The target is a DUF3793 family protein from Bacteria, and the sequence shown may be one domain of it.

Target sequence: MSTCCLNELLIRYSAPTLAGIKTGNLFAVTKRLDKNLKKSIAQFNFQANQKNIRLIPIKCQANRTLLYIYRPKFLEQDFRCKTCKYFLGNLGYPVEKASACLREYISRLSKSHEFLHEIGFFLGYPAEDVIGFIKRGPKEAKCNATWLVYSDVTRAQHTAKTYKTCSKIYYTNWQKGRSIESLTVPI

Starting minibinder, 64 residues: SWLEDYDAAERDKKALQRRLRAVRESGDTSPAAQREIERLKNEIIEADVRMWDALEEAQTGANQ

Predicted starting complex, target first:
Amino acid sequence: MSTCCLNELLIRYSAPTLAGIKTGNLFAVTKRLDKNLKKSIAQFNFQANQKNIRLIPIKCQANRTLLYIYRPKFLEQDFRCKTCKYFLGNLGYPVEKASACLREYISRLSKSHEFLHEIGFFLGYPAEDVIGFIKRGPKEAKCNATWLVYSDVTRAQHTAKTYKTCSKIYYTNWQKGRSIESLTVPI
Amino acid sequence: SWLEDYDAAERDKKALQRRLRAVRESGDTSPAAQREIERLKNEIIEADVRMWDALEEAQTGANQ
């Protein structure tokens, strides 16, 4: 995959994180983590150095690589939440540092055939909604606002609309020739 | 372990980033300084690739 192809996927699926209004986004590339994809990831991280944004592969399969893009400062801030720390601590996560929790999540994901729903803590979704999904299942959700909502529906719907608007604006600017560098907001 | 390889590459990357920042902050615009900036950029990219090598090895071995 060329760097140009990765940049389009970033714009399509990660605009709120590129814009600095969301902790992280998750998307897949339909190829294994080959040398070209590794270099493309590294080139993005180099050009985004000093902007508090990082792109990493978190699941590697024969025909698919799952990529996670995030704001390390926002992740640290999110993980100060006592509800998040308590829940993840009870699952055995090393909650003293967000980066350690991320490494632990990646390690668990590598050993699992199933997706691990605590990913929502790493994407910036409200802790109550992430826990609500894990404990109560999808049938008890109050609404779907890109994530399943168990807490404040009005706030969640506003946030979801903001993310959708951001993604539309980003895609339009990308098509008009704006570089991913100019669209990656420094934090 | 993959964490050891990952962390070693990350330490190398951070050290290279400090050296790159120092050259940029020196104000030296000579051809020699420009060559050093390009060399450091390439080494930083390669350190990142080594981090991804470590992640790949951990996951392909564990998912078999």

The structures and the binding effects described here are all computed, not measured, and only experiment could confirm them.

## Step 1: Arg21Gln

In the presence of the Arg21Gln replacement, binding to the target is predicted to be about unaffected. Residue 21 lies in the binder's first helix, at the margin of the interface. The original Arg21 makes only a slight contact with the target's Gln50, whereas Gln21 forms a hydrogen bond with it. Two amide side chains can pair in this way, but a single polar contact at the margin probably adds little. The starting design remains the running best.

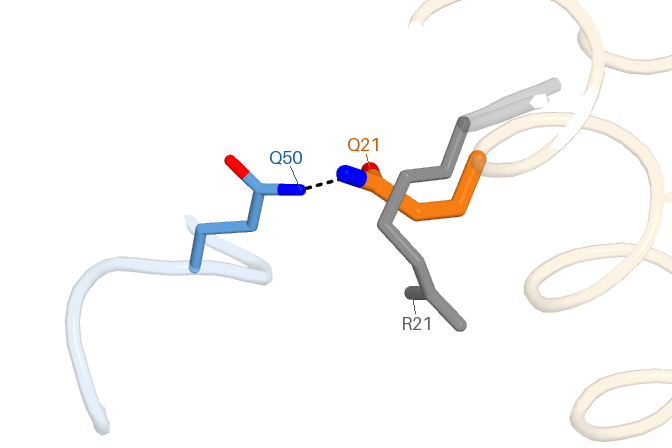
Arg21Gln on the binder, with the old side chain in gray, the new one in orange and the target's Gln50 in blue. Only one of the repeated predictions is pictured each time, with dashes for its possible hydrogen bonds; only those that persist from model to model count as bonds in the text.

## Step 2: Glu56Arg

The Glu56Arg variant of the binder is predicted to lose a great deal of affinity. Glu56 sits in the second helix, where it forms a salt bridge with the target's Lys38 and lies against both Lys38 and Leu33. For the variant, the model settles on no reliable placement, so its new contacts cannot be read. The likely reason is charge: the replacement exchanges an acid for a base beside a lysine, turning attraction into repulsion. The starting design is kept.

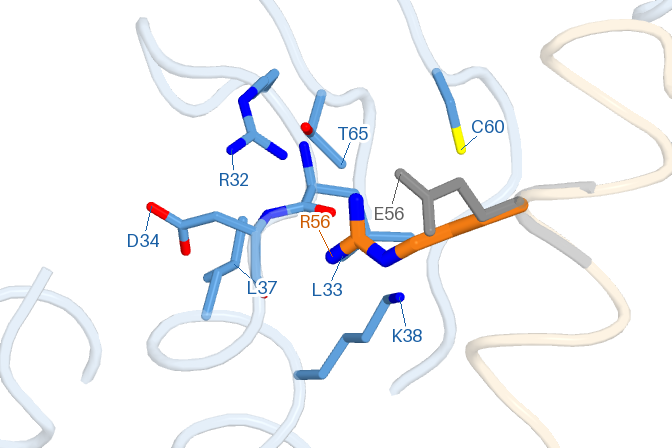
Glu56Arg laid onto the earlier design's pose, near the target's Arg32, Leu33, Asp34, Leu37, Lys38, Cys60 and Thr65.

## Step 3: Ile45Phe

According to the prediction, the Ile45Phe variant binds the target far worse than the running best. Ile45 is in the second helix and rests against the target's Ala42, a small residue on a target helix. With Phe45 the modelled complex is no longer well defined, and no contact can be assigned to the new side chain. Both residues are hydrophobic, so the difference probably lies in size: the aromatic ring may be too bulky for the space that isoleucine fills. The replacement is not carried forward.

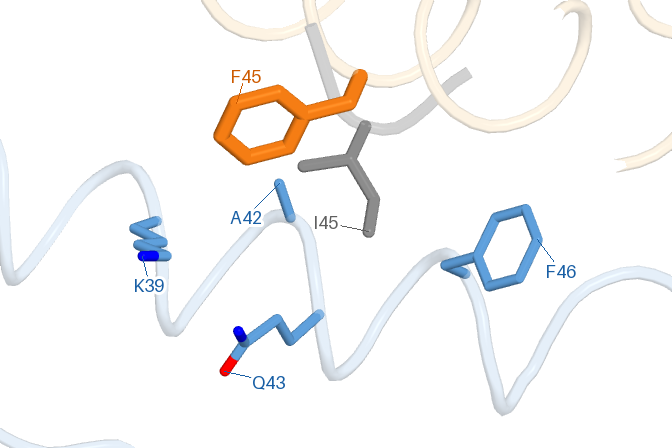
Ile45Phe on the binder, with the target's Lys39, Ala42, Gln43 and Phe46.

## Step 4: Arg21Met

In the presence of the Arg21Met replacement, binding to the target again appears about unaffected in the prediction. This step returns to the position examined in step 1, now with a hydrophobic side chain. Met21 touches the target's Gln50 as lightly as Arg21 does. Charged, polar and hydrophobic side chains therefore all give much the same result here, which suggests that the position contributes little to binding. The running best is still the starting design.

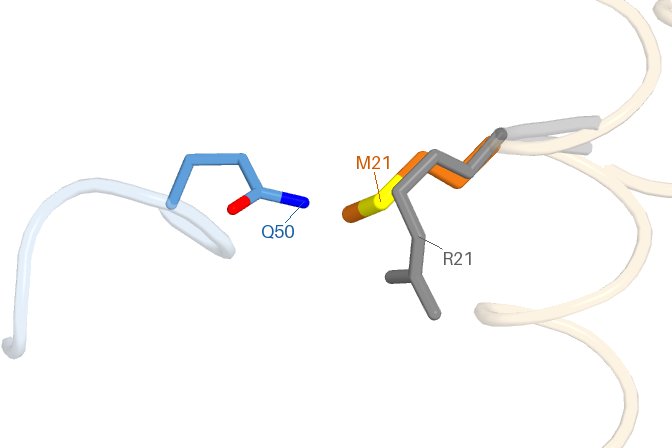
Arg21Met on the binder, beside the target's Gln50.

## Step 5: Asp53Glu

The Asp53Glu variant of the binder is predicted to lose affinity. Asp53 belongs to the second helix and forms a salt bridge with the target's Lys38, the same lysine that Glu56 engages. Glu53 keeps the negative charge, yet the model cannot place the variant with confidence, and the salt bridge cannot be assumed to survive. Since the charge is unchanged, the extra length of glutamate is the probable source of the difficulty. Asp53 stays in the running best.

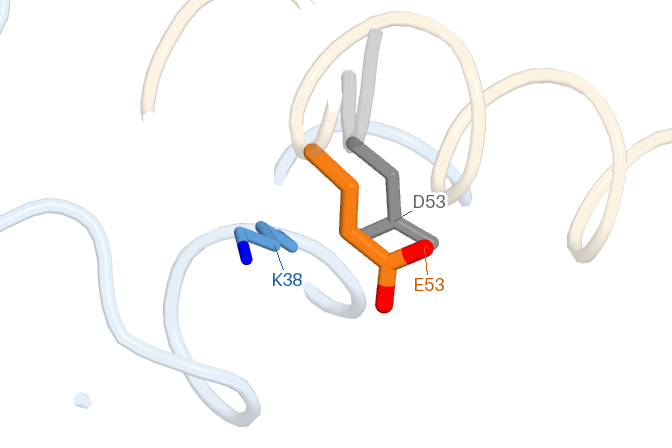
Asp53Glu on the binder, facing the target's Lys38.

## Step 6: Asn63Tyr

According to the prediction, the Asn63Tyr variant binds the target about as well as the running best. Residue 63 lies in the loop at the binder's C-terminal end. Neither Asn63 nor Tyr63 keeps a lasting contact with the target, so the larger aromatic side chain finds nothing to pack against. Elsewhere, the binder's Lys13 gains a hydrogen bond to the target's Asn49, but this brings no clear predicted benefit. The replacement is set aside, and the starting design continues.

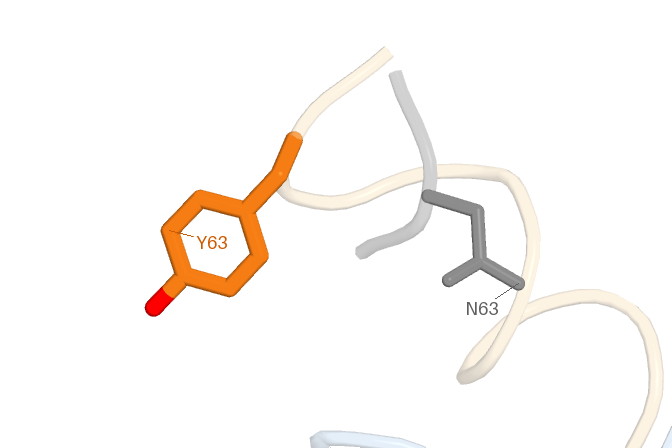
Asn63Tyr with the old binder laid onto the new pose; no target residue is close enough to be drawn.

## Step 7: Glu56Thr

In the presence of the Glu56Thr replacement, binding to the target appears diminished, according to the model. Threonine is shorter than glutamate and carries no charge. The original Glu56 offers a salt bridge to the target's Lys38 and packing against Lys38 and Leu33; the variant has no dependable pose from which replacement contacts could be read. The loss of the negative charge is a reasonable explanation, and it agrees with the result for arginine at this position. Glu56 is retained.

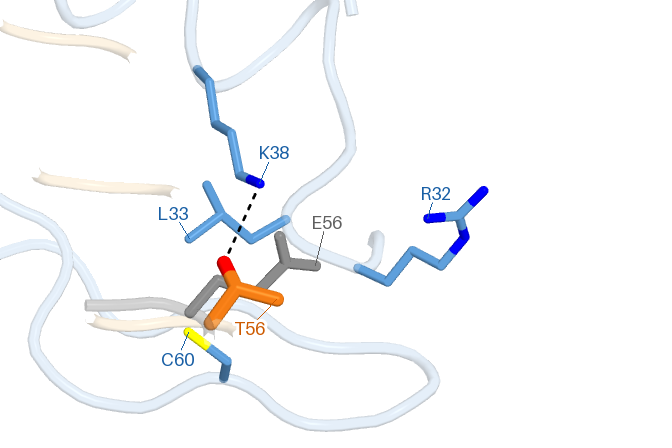
Glu56Thr on the binder, with the target's Arg32, Leu33, Lys38 and Cys60.

## Step 8: Asp53Gln

The Asp53Gln variant of the binder is predicted to lose much of its affinity. Asp53 in the running best forms a salt bridge with the target's Lys38. Gln53 has no charge with which to form one, and the modelled complex is too uncertain to show whether any other contact takes its place. Glutamine also shares the added length of glutamate, which was unfavorable here in step 5, so a side chain longer than aspartate seems to suit this position poorly. The starting design stands.

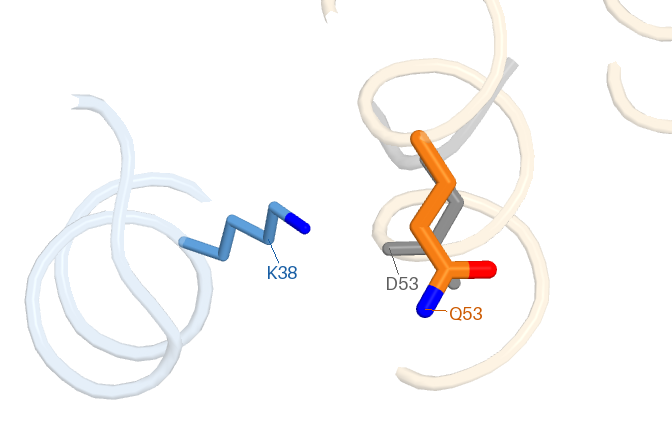
Asp53Gln on the binder, facing the target's Lys38.

## Step 9: Lys13Met

According to the prediction, the Lys13Met variant binds the target better than the running best. Lys13, in the first helix, has no lasting contact with the target in the starting design. Met13 packs against the target's Arg54. At the same time, the binder's Gln17 loses its hydrogen bond to the target's Asn49, so the predicted gain comes in spite of one lost polar contact. A plausible reason is that an uncharged, hydrophobic side chain can lie against an arginine that would repel a lysine. Lys13Met is carried forward, and the design containing it becomes the running best.

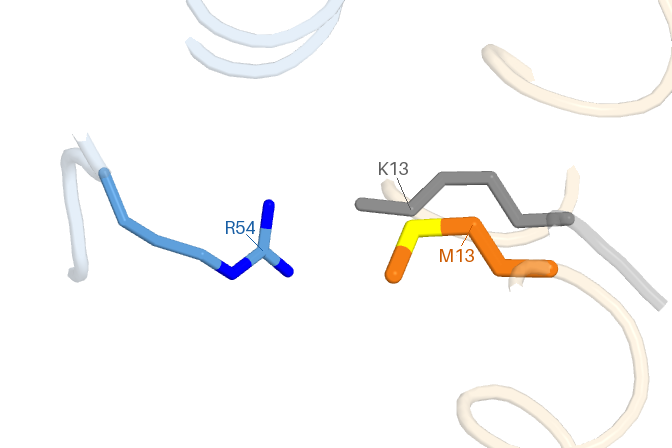
Lys13Met on the binder, with the target's Arg54.

## Step 10: Asp53Pro

In the presence of the Asp53Pro replacement, binding to the target appears severely diminished in the prediction. The running best, now with Met13, still relies on Asp53 for a salt bridge with the target's Lys38. Proline has no charged or polar side-chain group to offer that lysine, and the model gives no trustworthy pose for the variant. Proline also tends to disrupt helices, and residue 53 lies well within the second one, so the damage may extend beyond a single contact. Asp53 is kept.

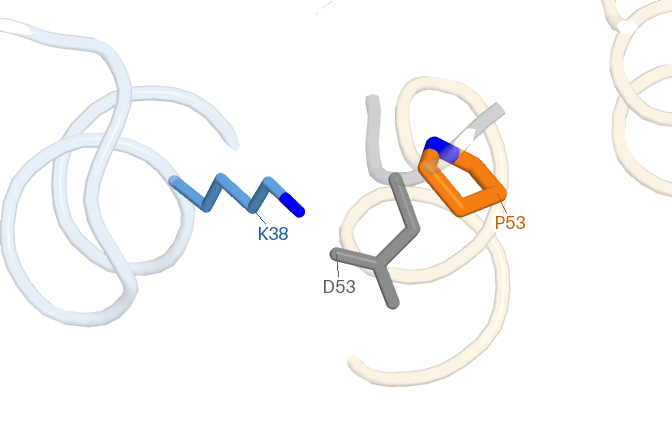
Asp53Pro on the binder, near the target's Lys38.

## Step 11: Glu56Asn

The Glu56Asn variant of the binder is expected to lose a large part of its affinity. In the current running best, Glu56 forms salt bridges with two basic residues of the target, Arg32 and Lys38, and packs against Lys38. Asparagine is polar but neutral and shorter, and the variant's position on the target is not resolved with any certainty. Polarity alone thus appears insufficient here; a negative charge between two positive ones is the more likely requirement. The design with Met13 is unchanged.

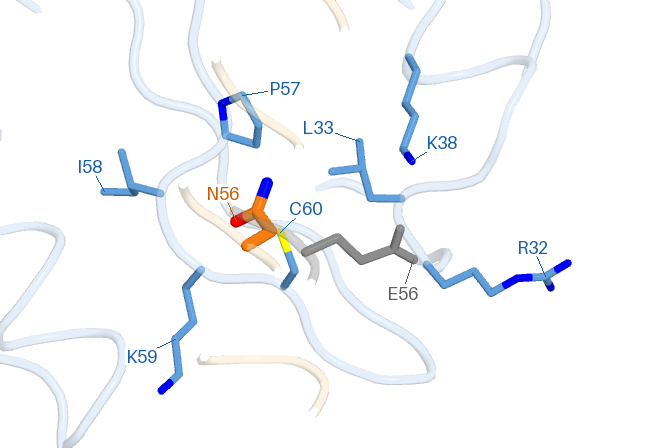
Glu56Asn on the binder, with the target's Arg32, Leu33, Lys38, Pro57, Ile58, Lys59 and Cys60.

## Step 12: Val49Leu

According to the prediction, the Val49Leu variant binds the target worse than the running best. Val49 lies in the second helix and packs against the target's Lys38, and Leu49 preserves that contact. The differences appear at neighboring binder residues: Ile45 no longer packs against the target's Ala42, and Asp48 loses its hydrogen bond to the target's Asn45. Leucine is slightly larger than valine, and the added bulk may disturb the fit around it. The replacement is not adopted.

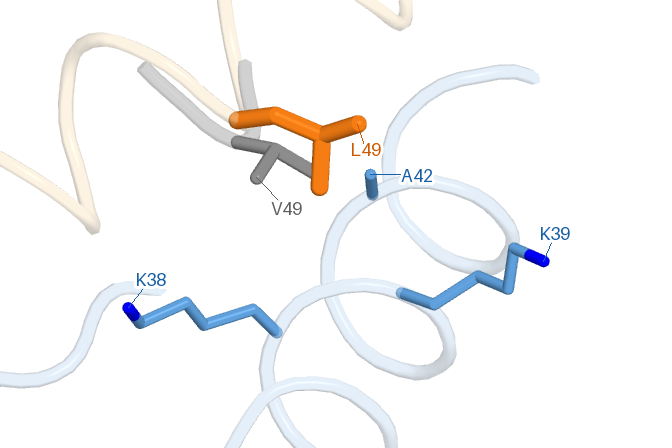
Val49Leu on the binder, with the target's Lys38, Lys39 and Ala42.

## Step 13: Glu56Tyr

In the presence of the Glu56Tyr replacement, binding to the target appears greatly diminished, as modelled. Tyrosine brings a large aromatic ring to the place where Glu56 forms salt bridges with the target's Arg32 and Lys38. No convincing arrangement of the variant emerges, so it cannot be said where the ring would go. As with arginine, threonine and asparagine at this position, the acidic group is gone, and its absence remains the simplest explanation. Glu56 stays in place.

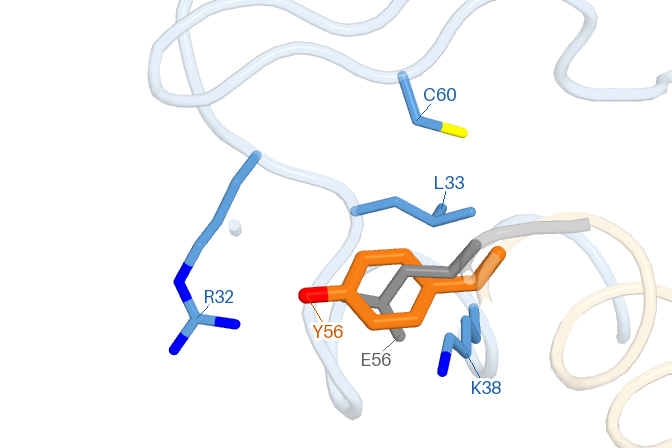
Glu56Tyr on the binder, with the target's Arg32, Leu33, Lys38 and Cys60.

## Step 14: Asp12Leu

The Asp12Leu variant of the binder is predicted to gain affinity. Residue 12 is in the first helix, next to Met13, and the replacement exchanges a charged side chain for a hydrophobic one. Neither Asp12 nor Leu12 makes a lasting contact with the target, and no other change at the interface accompanies the replacement. The contacts therefore do not explain the predicted improvement. Asp12Leu is nevertheless carried forward, so the running best now contains both Leu12 and Met13.

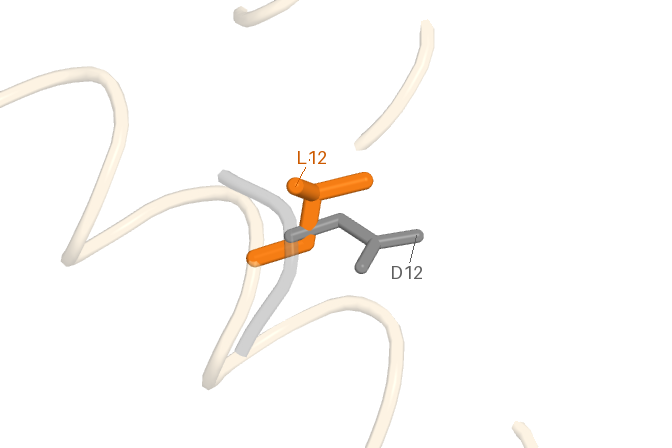
Asp12Leu on the binder; no target residue is close enough to be drawn.

## Step 15: Arg18Lys

According to the prediction, the Arg18Lys variant binds the target about the same as the running best. Residue 18 sits in the first helix, and neither side chain holds a steady contact with the target. The replacement also preserves the positive charge, so a small effect is unsurprising. The binder's Gln17 regains a hydrogen bond to the target's Asn49, the contact lost in step 9, yet no clear advantage follows. The running best keeps Arg18.

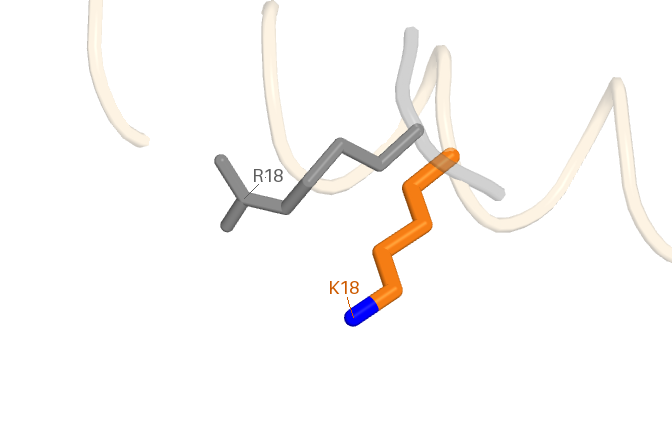
Arg18Lys on the binder; no target residue is close enough to be drawn.

## Step 16: Leu55Met

In the presence of the Leu55Met replacement, binding to the target appears diminished, according to the prediction. Leu55, in the second helix, lightly touches the target's Ile56, Pro57 and Ile106. Met55 packs more firmly against Pro57 and Ile106, and the binder's Glu10 gains a salt bridge with the target's Arg103. These changes would seem favorable, so the contacts do not account for the predicted loss. Leu55 is retained.

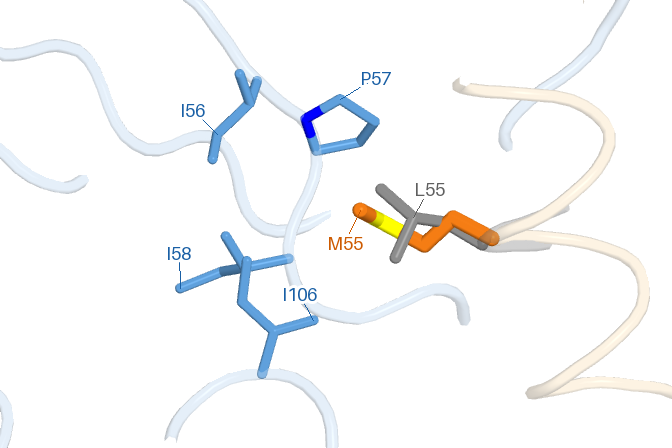
Leu55Met on the binder, with the target's Ile56, Pro57, Ile58 and Ile106.

## Step 17: Trp2Ser

The Trp2Ser variant of the binder is predicted to gain affinity by a large margin. Trp2 lies in the short loop before the first helix and packs against the target's Ser107; Ser2 makes no lasting contact. Other binder residues gain contacts instead: Leu3 packs against Ser107, Leu55 against the target's Cys60, and Glu56 forms a salt bridge with the target's Arg32. Removing the bulky indole may make room for Leu3 to take over at Ser107. Trp2Ser is carried forward, joining Leu12 and Met13 in the new running best.

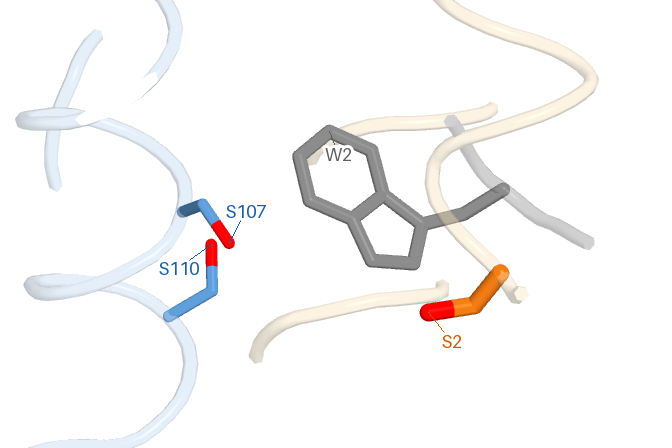
Trp2Ser on the binder, with the target's Ser107 and Ser110.

## Step 18: Asp53Asn

According to the prediction, the Asp53Asn variant binds the target about as well as the running best. Asp53 packs against the target's Lys38 and forms a salt bridge with it. Asn53 keeps the packing and replaces the salt bridge with a hydrogen bond. Asparagine is nearly the same size as aspartate, unlike the longer glutamate and glutamine, which may be why it is tolerated without the charge. That comparison is indirect, since those two were tried in an earlier design. Asp53 remains.

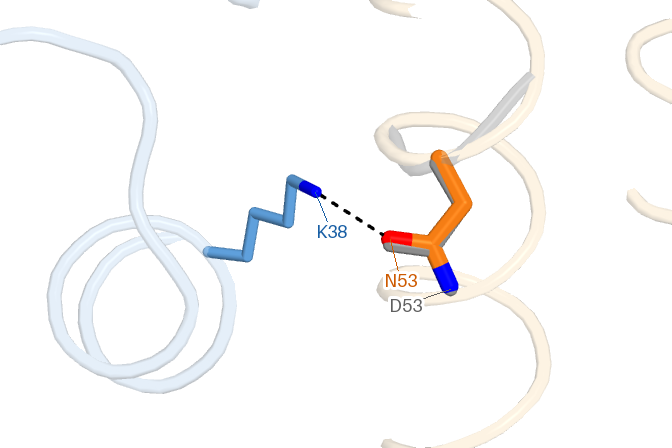
Asp53Asn on the binder, beside the target's Lys38.

## The overall best design

The best design overall is the one reached in step 17, which differs from the start by Trp2Ser, Asp12Leu and Lys13Met. It is predicted to bind far better than the starting design.

Final sequence: SSLEDYDAAERLMKALQRRLRAVRESGDTSPAAQREIERLKNEIIEADVRMWDALEEAQTGANQ

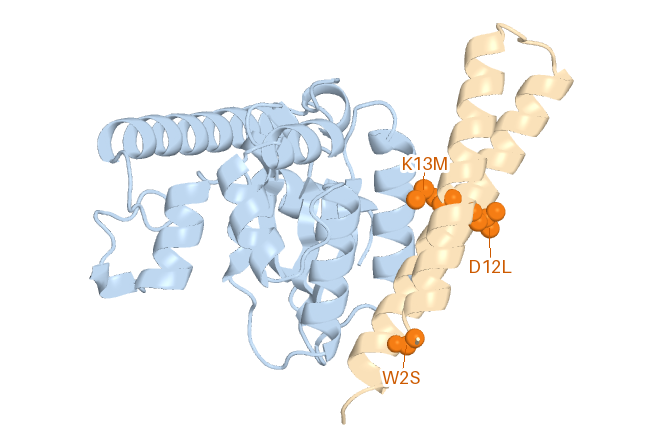
The whole final complex, with the target in pale blue, the binder in pale orange, and the side chains at positions 2, 12 and 13 as orange spheres.

## What this target wants from a binder

The predictions favor a second helix that presents acidic and hydrophobic side chains together. Position 56 calls for glutamate, which faces the target's Arg32 and Lys38; all four replacements tried there, whether basic, neutral or aromatic, are predicted to weaken binding. Position 53 calls for a short polar side chain that reaches Lys38. Aspartate serves, asparagine appears equivalent in the final design, and glutamate, glutamine and proline are best avoided.

The hydrophobic positions seem sensitive to shape. Isoleucine at 45, valine at 49 and leucine at 55 are each favored over the one alternative tried, though the reason is unclear at 55. In the final model, Trp52 packs against the target's Lys38, Ile41, Arg54, Ile56 and Pro57, while Leu20, Lys41, Ile44 and Ile45 gather around Phe46. Asp7 forms a salt bridge with Arg103, and Gln59 forms hydrogen bonds with Ile58, Cys60 and Ser110. Apart from Ile45, none of these residues was varied, so their importance is inferred from contacts alone.

In the first helix, the predictions favor methionine over lysine at 13, near Arg54, and leucine over aspartate at 12, without a visible cause. Just before that helix, a small serine at 2 is strongly favored over tryptophan, with Leu3 covering Ser107. Positions 18, 21 and 63 tolerate the changes tried and offer little to gain. Above all, the predictions advise against removing the acid at 56, lengthening the side chain at 53, or adding bulk at 45 and 49.